The starting design is a nanobody (VHH) that lies against its target, a YkgJ family cysteine cluster protein from Pyrococcus, mainly through CDR2 and the adjoining framework. All structures and binding outcomes described here come from computation, and none has been measured.

Target sequence: MERLLAKINLKTGELDVIDEDFRFKCIDNCGKCCIENDVPLRDEDIERIKELGYDEDYFVDFTKMVYRGSNFLGYTIKKRPFDDACVFLDPETKMCRIYENRPLACRIYPFKLVKHGDELEIYVRDVDCPGINHPEGVPV

Starting nanobody sequence: QVQLQESGGGLVQPGGSLRLSCAASGSISSLNKMGWYRQPPGKQREWVATINRDGLLFYADSVKGRFAISRDNAKNTVYLQMNDLKPEDTAVYYCNAKKGNTSSWGQGTQVTVSS

A model of the two together, with the target as the first chain:
Amino acid sequence: MERLLAKINLKTGELDVIDEDFRFKCIDNCGKCCIENDVPLRDEDIERIKELGYDEDYFVDFTKMVYRGSNFLGYTIKKRPFDDACVFLDPETKMCRIYENRPLACRIYPFKLVKHGDELEIYVRDVDCPGINHPEGVPV
Amino acid sequence: QVQLQESGGGLVQPGGSLRLSCAASGSISSLNKMGWYRQPPGKQREWVATINRDGLLFYADSVKGRFAISRDNAKNTVYLQMNDLKPEDTAVYYCNAKKGNTSSWGQGTQVTVSS
Repeated sequence: MERLLAKINLKTGELDVIDEDFRFKCIDNCGKCCIENDVPLRDEDIERIKELGYDEDYFVDFTKMVYRGSNFLGYTIKKRPFDDACVFLDPETKMCRIYENRPLACRIYPFKLVKHGDELEIYVRDVDCPGINHPEGVPV
Repeated sequence: QVQLQESGGGLVQPGGSLRLSCAASGSISSLNKMGWYRQPPGKQREWVATINRDGLLFYADSVKGRFAISRDNAKNTVYLQMNDLKPEDTAVYYCNAKKGNTSSWGQGTQVTVSS
């Protein structure tokens, strides 16, 4: 089950930490989410990656559309046929070639953000990410 | 490993509709994603649609606006509503479920769109 970690008051910015023991560290040479996830791209993500010098045809999969209900949200990041991994995952080092400029979905993963009025709840997903509860990780 | 059983296939005229069902042997609420693939005659299996744990819906461009994936967690069932069917939609449709590195497939249900 997803586990509640913290709440943020969106008007004051106040952080209410629920799970004070939680730690997270994105592990070098992992790459699991780059293989497992279908990553939606916002327009802002596309423009940011284009500013790095990449052509849209290299990294946008225009054949995979993303919806929430009837609302079109955009397209997904392209994956390589030979290993089904994101085009930006280095197959030797297992590091993201654009880590500091990665899509919002990748920046938030493995967390889930839920808005209730002026309150933002932060959950950790029930997924196989070795960074979850990593002893050298950072707190919420 | 969850067991999957598809149903709802059949013969339909072009422009018609079918609703496919995929019943799971266990709870689907803990699965990372479920989806539909199809294998047209003489061709490789191709992806059609996915619903992930967060409720995001992913569609292949070829079924845009015609197909809708949904789920009912209480019935442990995923659906594919197929509208405005065309002869090129003729295929065996397979349900797929994923949790972590484990992938489960159904046996398939035949959909034939012919006049």

Numbering is sequential along each chain and follows no antibody scheme. Binder Leu57, Tyr59 and Asp61 form backbone hydrogen bonds with target Tyr67, Met65 and Thr63, while binder Leu56 and Phe58 pack on target Val66 and nearby residues. Salt bridges join binder Lys33, Arg53 and Asp54 to target Asp38, Asp126 and Arg125, respectively. Each round edits the binder and is compared with the incumbent, the best design so far.

Round 1 changes arginine 53 to glutamine and leucine 56 to glutamine, and the predicted binding verdict is strongly unfavorable. In the incumbent, Arg53 pairs with target Asp126 and Leu56 packs on target Val66 and Arg68. The variant cannot be placed reliably. It gives up both a charge and a hydrophobic side chain, and either could be responsible.

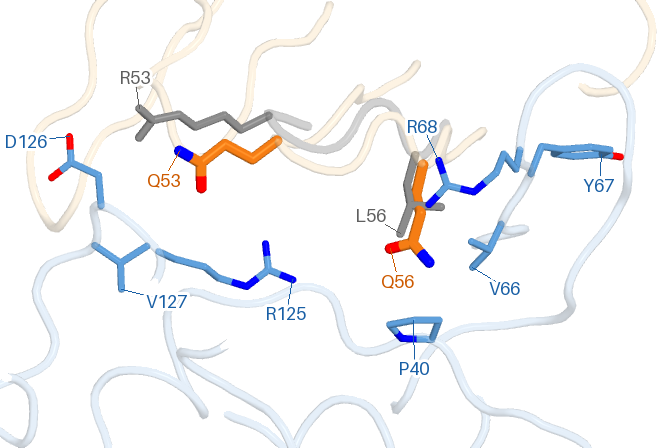
Arginine 53 and leucine 56 to glutamine near target Val66, Arg68 and Asp126, with old side chains in gray, new ones in orange and target residues in blue. These views use one predicted model apiece and draw its polar contacts as dashes; the discussion ignores those that don't recur across predictions.

In round 2, aspartate 54 to glutamate with tyrosine 59 to phenylalanine shows a large loss in computed affinity. Asp54 bridges to target Arg125 and Tyr59 packs on target Tyr67. Although the edits only add a methylene and remove a hydroxyl, no dependable pose emerges.

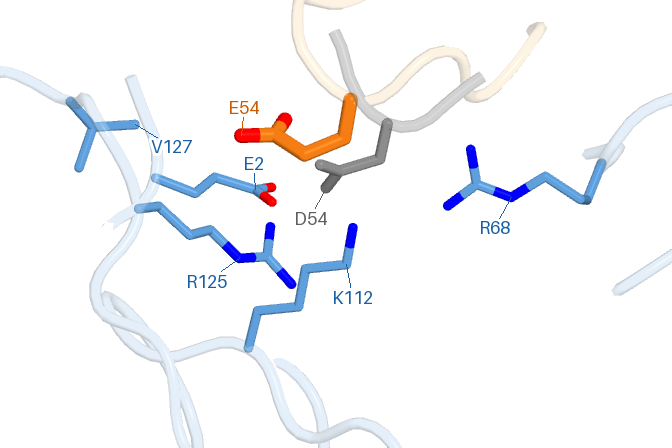
Aspartate 54 to glutamate, with target Glu2, Arg68 and Arg125.

Round 3 combines aspartate 54 to tryptophan and tyrosine 59 to methionine, which is predicted to be highly detrimental to binding. The pose is again uncertain. Tryptophan cannot form the salt bridge to target Arg125, and methionine offers target Tyr67 no aromatic ring, but their effects cannot be separated.

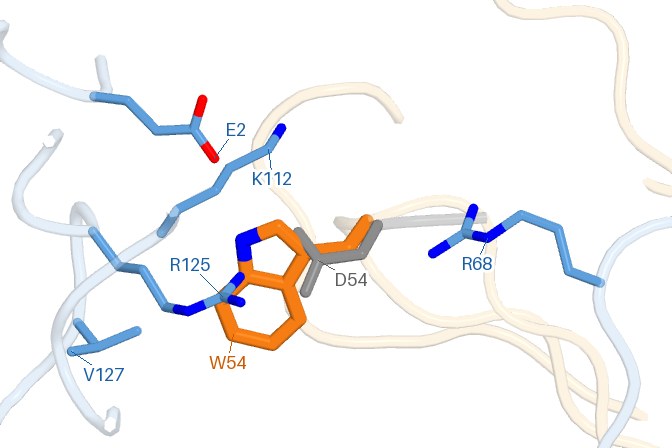
Aspartate 54 to tryptophan, laid onto the incumbent's pose beside target Arg68, Lys112 and Arg125.

Per the model, round 4's phenylalanine 58 to threonine probably impairs recognition severely. Phe58 rests on target Asp38, Val66 and Thr76, whereas the variant has no well-defined position. A short, polar side chain is likely too small to cover this surface.

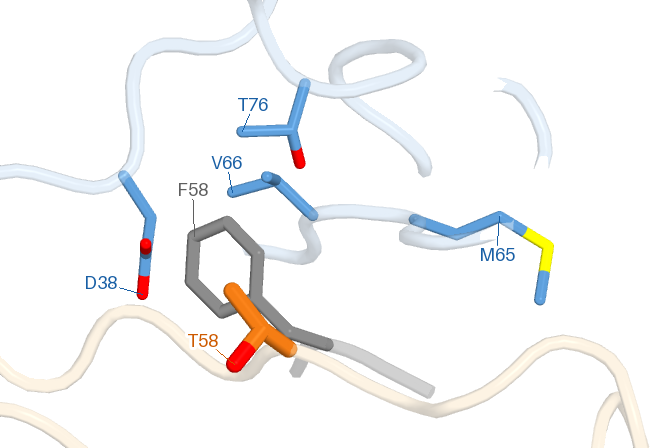
Phenylalanine 58 to threonine, facing target Asp38, Val66 and Thr76.

When aspartate 54 to glutamate is modeled alone in round 5, the complex is destabilized. Glu54 keeps the salt bridge to target Arg125, now also packing on it, and retains the backbone hydrogen bond to target Arg68. It remains near the like-charged target Glu2, while binder Lys33 newly approaches target Lys79, a possible repulsion. The loss is smaller than in round 2, suggesting that phenylalanine at 59 adds to the damage there.

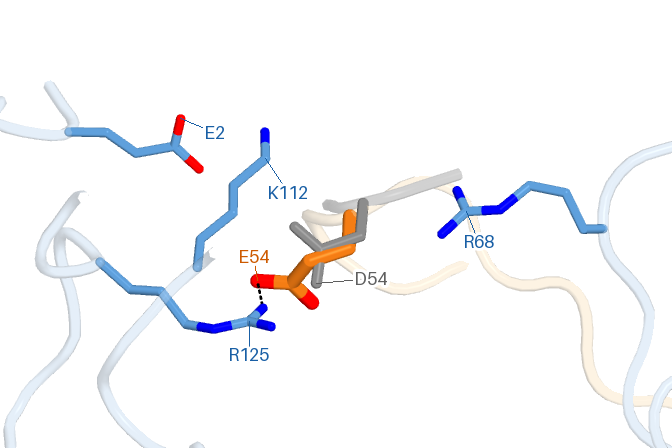
Aspartate 54 to glutamate among target Glu2, Arg68, Lys112 and Arg125.

For round 6's leucine 57 to phenylalanine, we would expect binding far weaker than the incumbent's. Leu57 packs on target Tyr67 and Gly69 while pairing with the Tyr67 backbone. The variant yields no trustworthy complex, perhaps because a rigid ring fits poorly where the backbones meet.

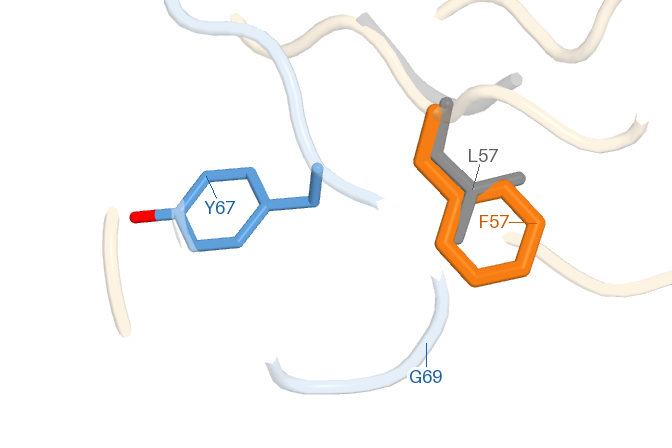
Leucine 57 to phenylalanine beside target Tyr67 and Gly69.

Looking at round 7, glycine 55 to arginine with tyrosine 59 to serine, the computed verdict is very unfavorable. Gly55 only grazes target Tyr67 and Arg68, and the variant's placement is unresolved. Arginine brings bulk and positive charge near target Arg68, and serine removes the ring against Tyr67, so either edit may be at fault.

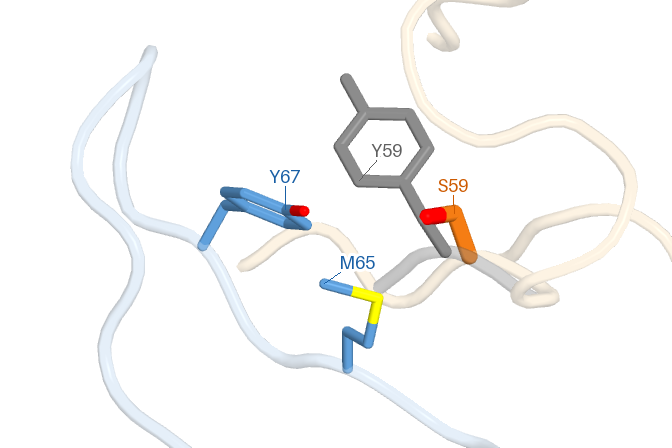
Tyrosine 59 to serine, with target Met65 and Tyr67.

Round 8, phenylalanine 58 to histidine, brings a steep drop in predicted affinity. No reliable pose replaces the packing on target Asp38, Val66 and Thr76. Histidine is aromatic but smaller and more polar, so a ring alone appears insufficient.

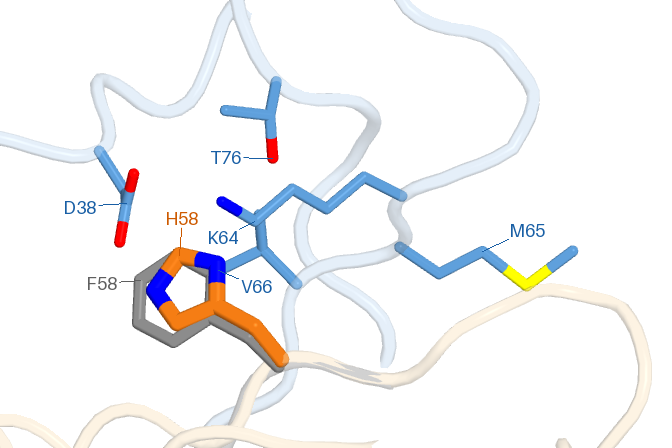
Phenylalanine 58 to histidine near target Asp38, Val66 and Thr76.

As far as predicted binding goes, round 9's leucine 56 to tyrosine is strongly detrimental. The variant does not dock convincingly. The site against target Val66 and Arg68 may suit a compact aliphatic group better than a long, polar-tipped ring.

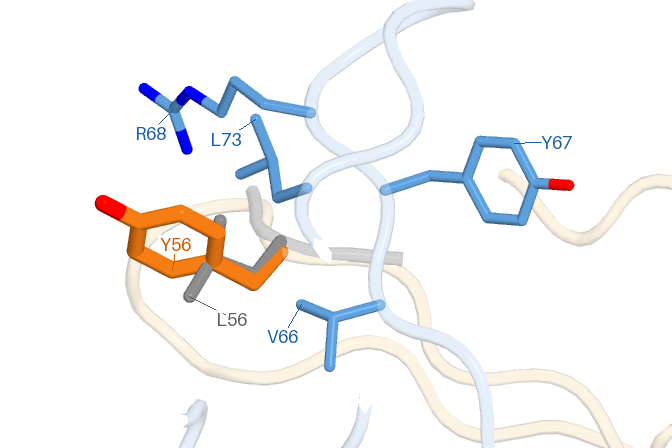
Leucine 56 to tyrosine, with target Val66, Arg68 and Leu73.

In round 10, the model indicates that asparagine 32 to aspartate probably enhances recognition. Asn32, in CDR1, has no steady target contact, and Asp32 only brushes target Asp126 and Val127. However, binder Lys99 in CDR3 gains a salt bridge and a hydrogen bond to target Asp126, the latter to its backbone. The benefit thus appears indirect, possibly because the new carboxylate helps position Lys99. This variant becomes the incumbent.

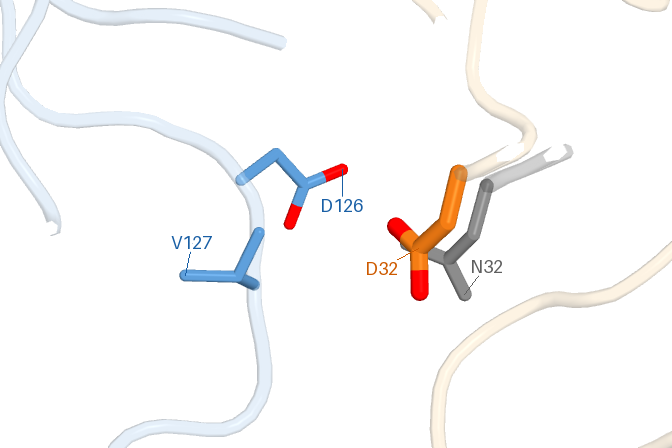
Asparagine 32 to aspartate near target Asp126 and Val127.

With leucine 57 to aspartate and tyrosine 59 to asparagine in round 11, the modeled complex is greatly destabilized. Both original side chains pack on target Tyr67. Short, polar replacements would plausibly strip away that cover, though the pose is too uncertain to show this or to apportion the loss.

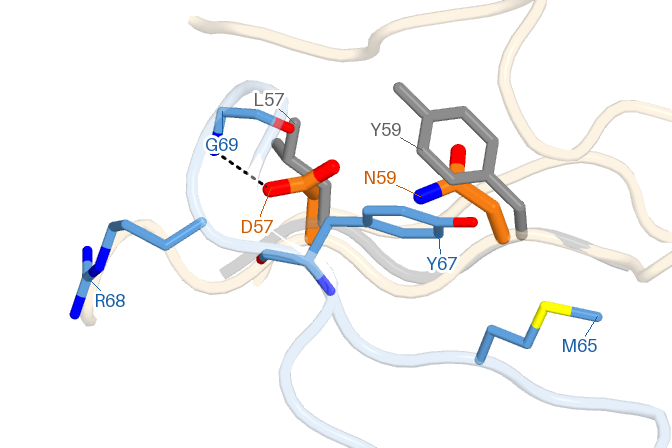
Leucine 57 to aspartate and tyrosine 59 to asparagine along target Met65, Tyr67 and Gly69.

Round 12's threonine 50 to lysine is expected to bind much more weakly than the incumbent. Thr50 makes only marginal contact with target Asp38. Lys50 forms a salt bridge to it but also lies close to target Lys64. Because binder Lys33 already pairs with Asp38 in the incumbent, repulsion and crowding may outweigh the added bridge.

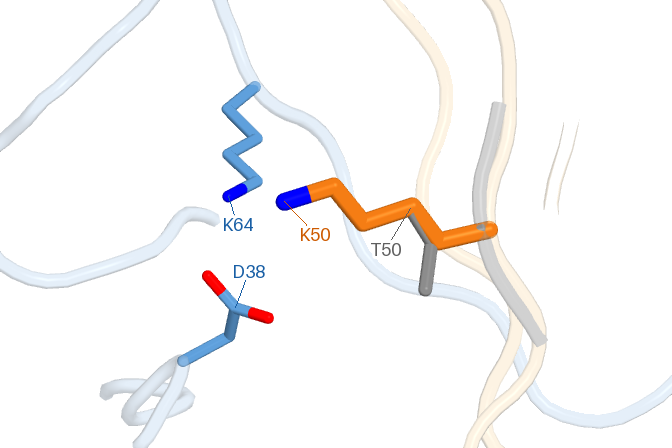
Threonine 50 to lysine, with target Asp38 and Lys64.

For leucine 56 to isoleucine in round 13, the predicted verdict is unfavorable. Ile56 still packs on target Arg68 but loses Val66, and the backbone hydrogen bond between binder Asp54 and target Arg68 disappears. Together with the tyrosine result, this suggests that shape matters here as well as hydrophobicity.

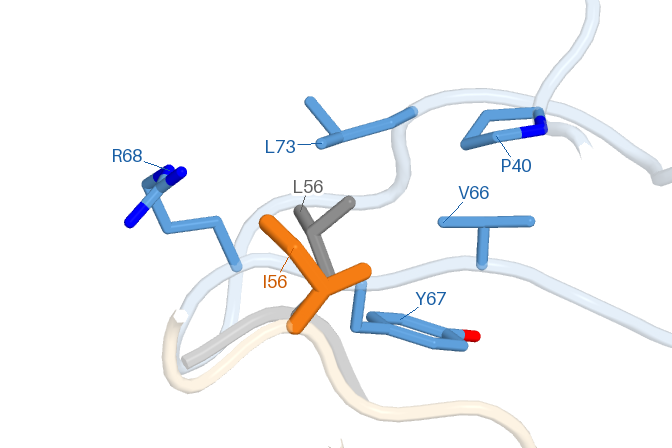
Leucine 56 to isoleucine beside target Val66 and Arg68.

Round 14 pairs aspartate 54 to asparagine with leucine 57 to glutamine, for a large computed loss in affinity. The binder has no settled pose. Removing the charge opposite target Arg125 and placing a polar group against target Tyr67 are both plausible causes.

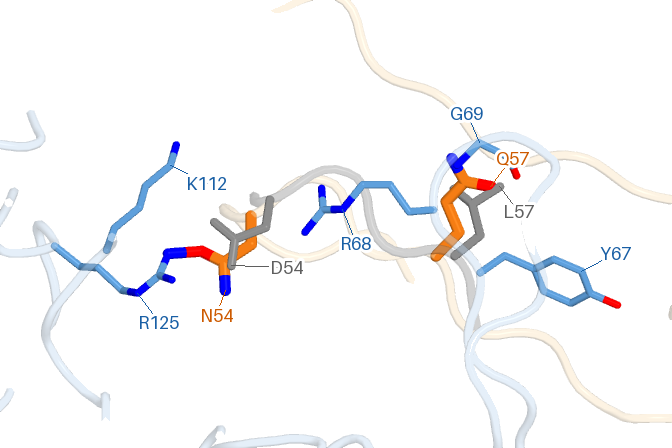
Aspartate 54 to asparagine and leucine 57 to glutamine near target Tyr67, Gly69 and Arg125.

In round 15, arginine 53 to serine with glycine 100 to asparagine is predicted to benefit binding. By this stage Arg53 hydrogen-bonds to the backbone of target Asp126 but no longer forms its salt bridge, and Ser53 merely skims target Lys112 and Arg125. Gly100 lightly contacts target Glu36, whereas Asn100 packs on target Asp128 and hydrogen-bonds to its backbone. Binder Asn101 also gains packing on target Glu36. The new CDR3 contacts could explain the gain, although neither edit is isolated. Both are carried forward with Asp32.

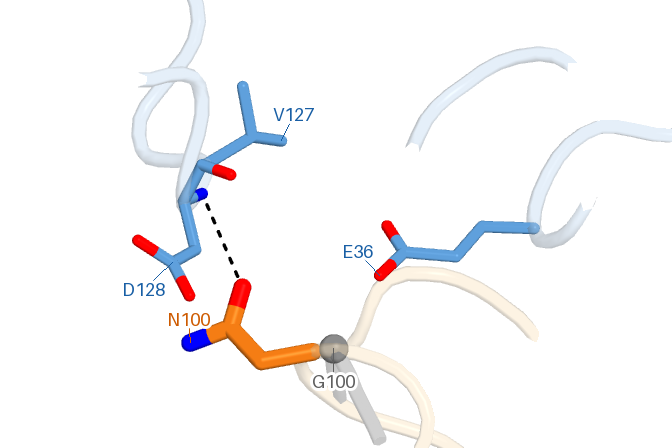
Glycine 100 to asparagine, with target Glu36, Val127 and Asp128.

According to the model, round 16's phenylalanine 58 to leucine with asparagine 100 to aspartate probably impairs recognition greatly. The incumbent's Phe58 covers target Asp38, Lys64, Val66 and Thr76, but Leu58 reaches only Asp38 and Val66. Asp100 loses the hydrogen bond and is barely in contact with target Glu36 and Asp128, which may repel it. Both sites deteriorate, and their shares of the loss are unknown.

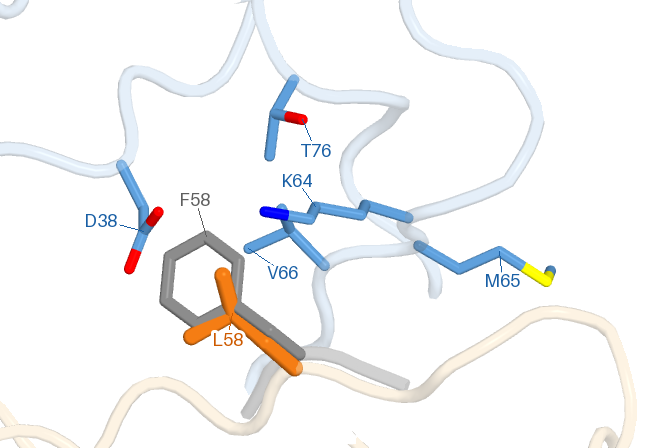
Phenylalanine 58 to leucine against target Asp38, Lys64, Val66 and Thr76.

When asparagine 100 to phenylalanine is modeled in round 17, the complex is less stable. Phe100 packs on target Val127 and Asp128, but the hydrogen bond to the Asp128 backbone is lost, as is binder Asn101's packing on target Glu36. Added nonpolar contact apparently does not compensate.

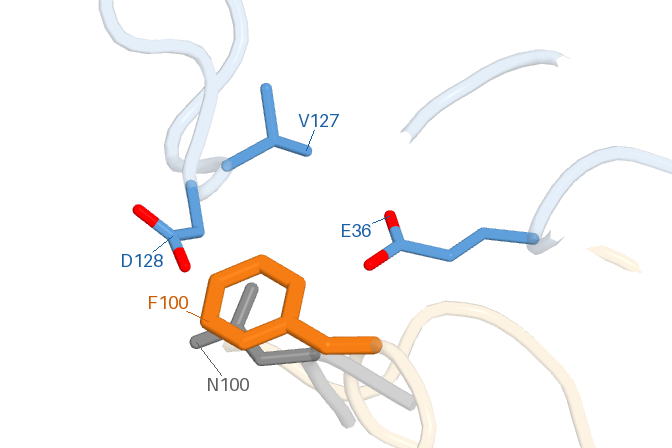
Asparagine 100 to phenylalanine beside target Glu36, Val127 and Asp128.

The best design overall is that of round 15, carrying asparagine 32 to aspartate, arginine 53 to serine and glycine 100 to asparagine. Its interface is modeled with confidence, and it is predicted to bind far better than the starting design.

Final nanobody sequence: QVQLQESGGGLVQPGGSLRLSCAASGSISSLDKMGWYRQPPGKQREWVATINSDGLLFYADSVKGRFAISRDNAKNTVYLQMNDLKPEDTAVYYCNAKKNNTSSWGQGTQVTVSS

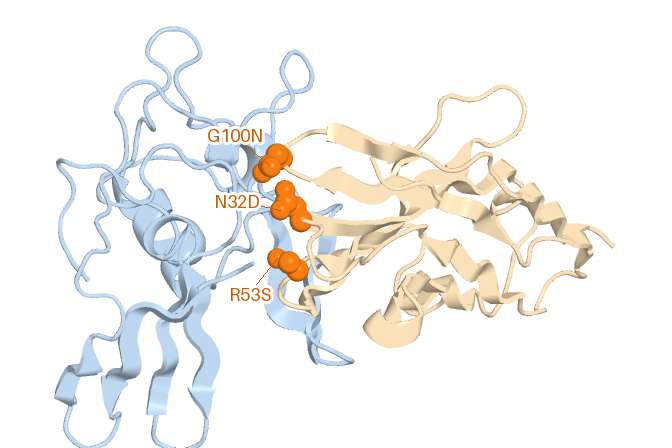
The final complex, with the target in pale blue, the binder in pale orange and the side chains that differ from the start as orange spheres.

Against this target, the predictions favor a binder that keeps its backbone pairing with target Thr63, Met65 and Tyr67 and fits closely along that stretch. In CDR2 this means leucine at 56 and 57, a large hydrophobic ring at 58, and a short acidic side chain at 54 facing target Arg125. Tyrosine also appears preferred at 59, although it is never edited alone. The favored design pairs binder Lys33 with target Asp38 and, with aspartate at 32, binder Lys99 with target Asp126. It places a neutral hydrogen-bonding side chain at 100 against the target Asp128 backbone, and in that setting a small residue suffices at 53. The predictions disfavor aromatic rings at 56, 57 or 100, isoleucine at 56, smaller or more polar residues at 58, a longer acid at 54, and lysine at 50 beside target Lys64.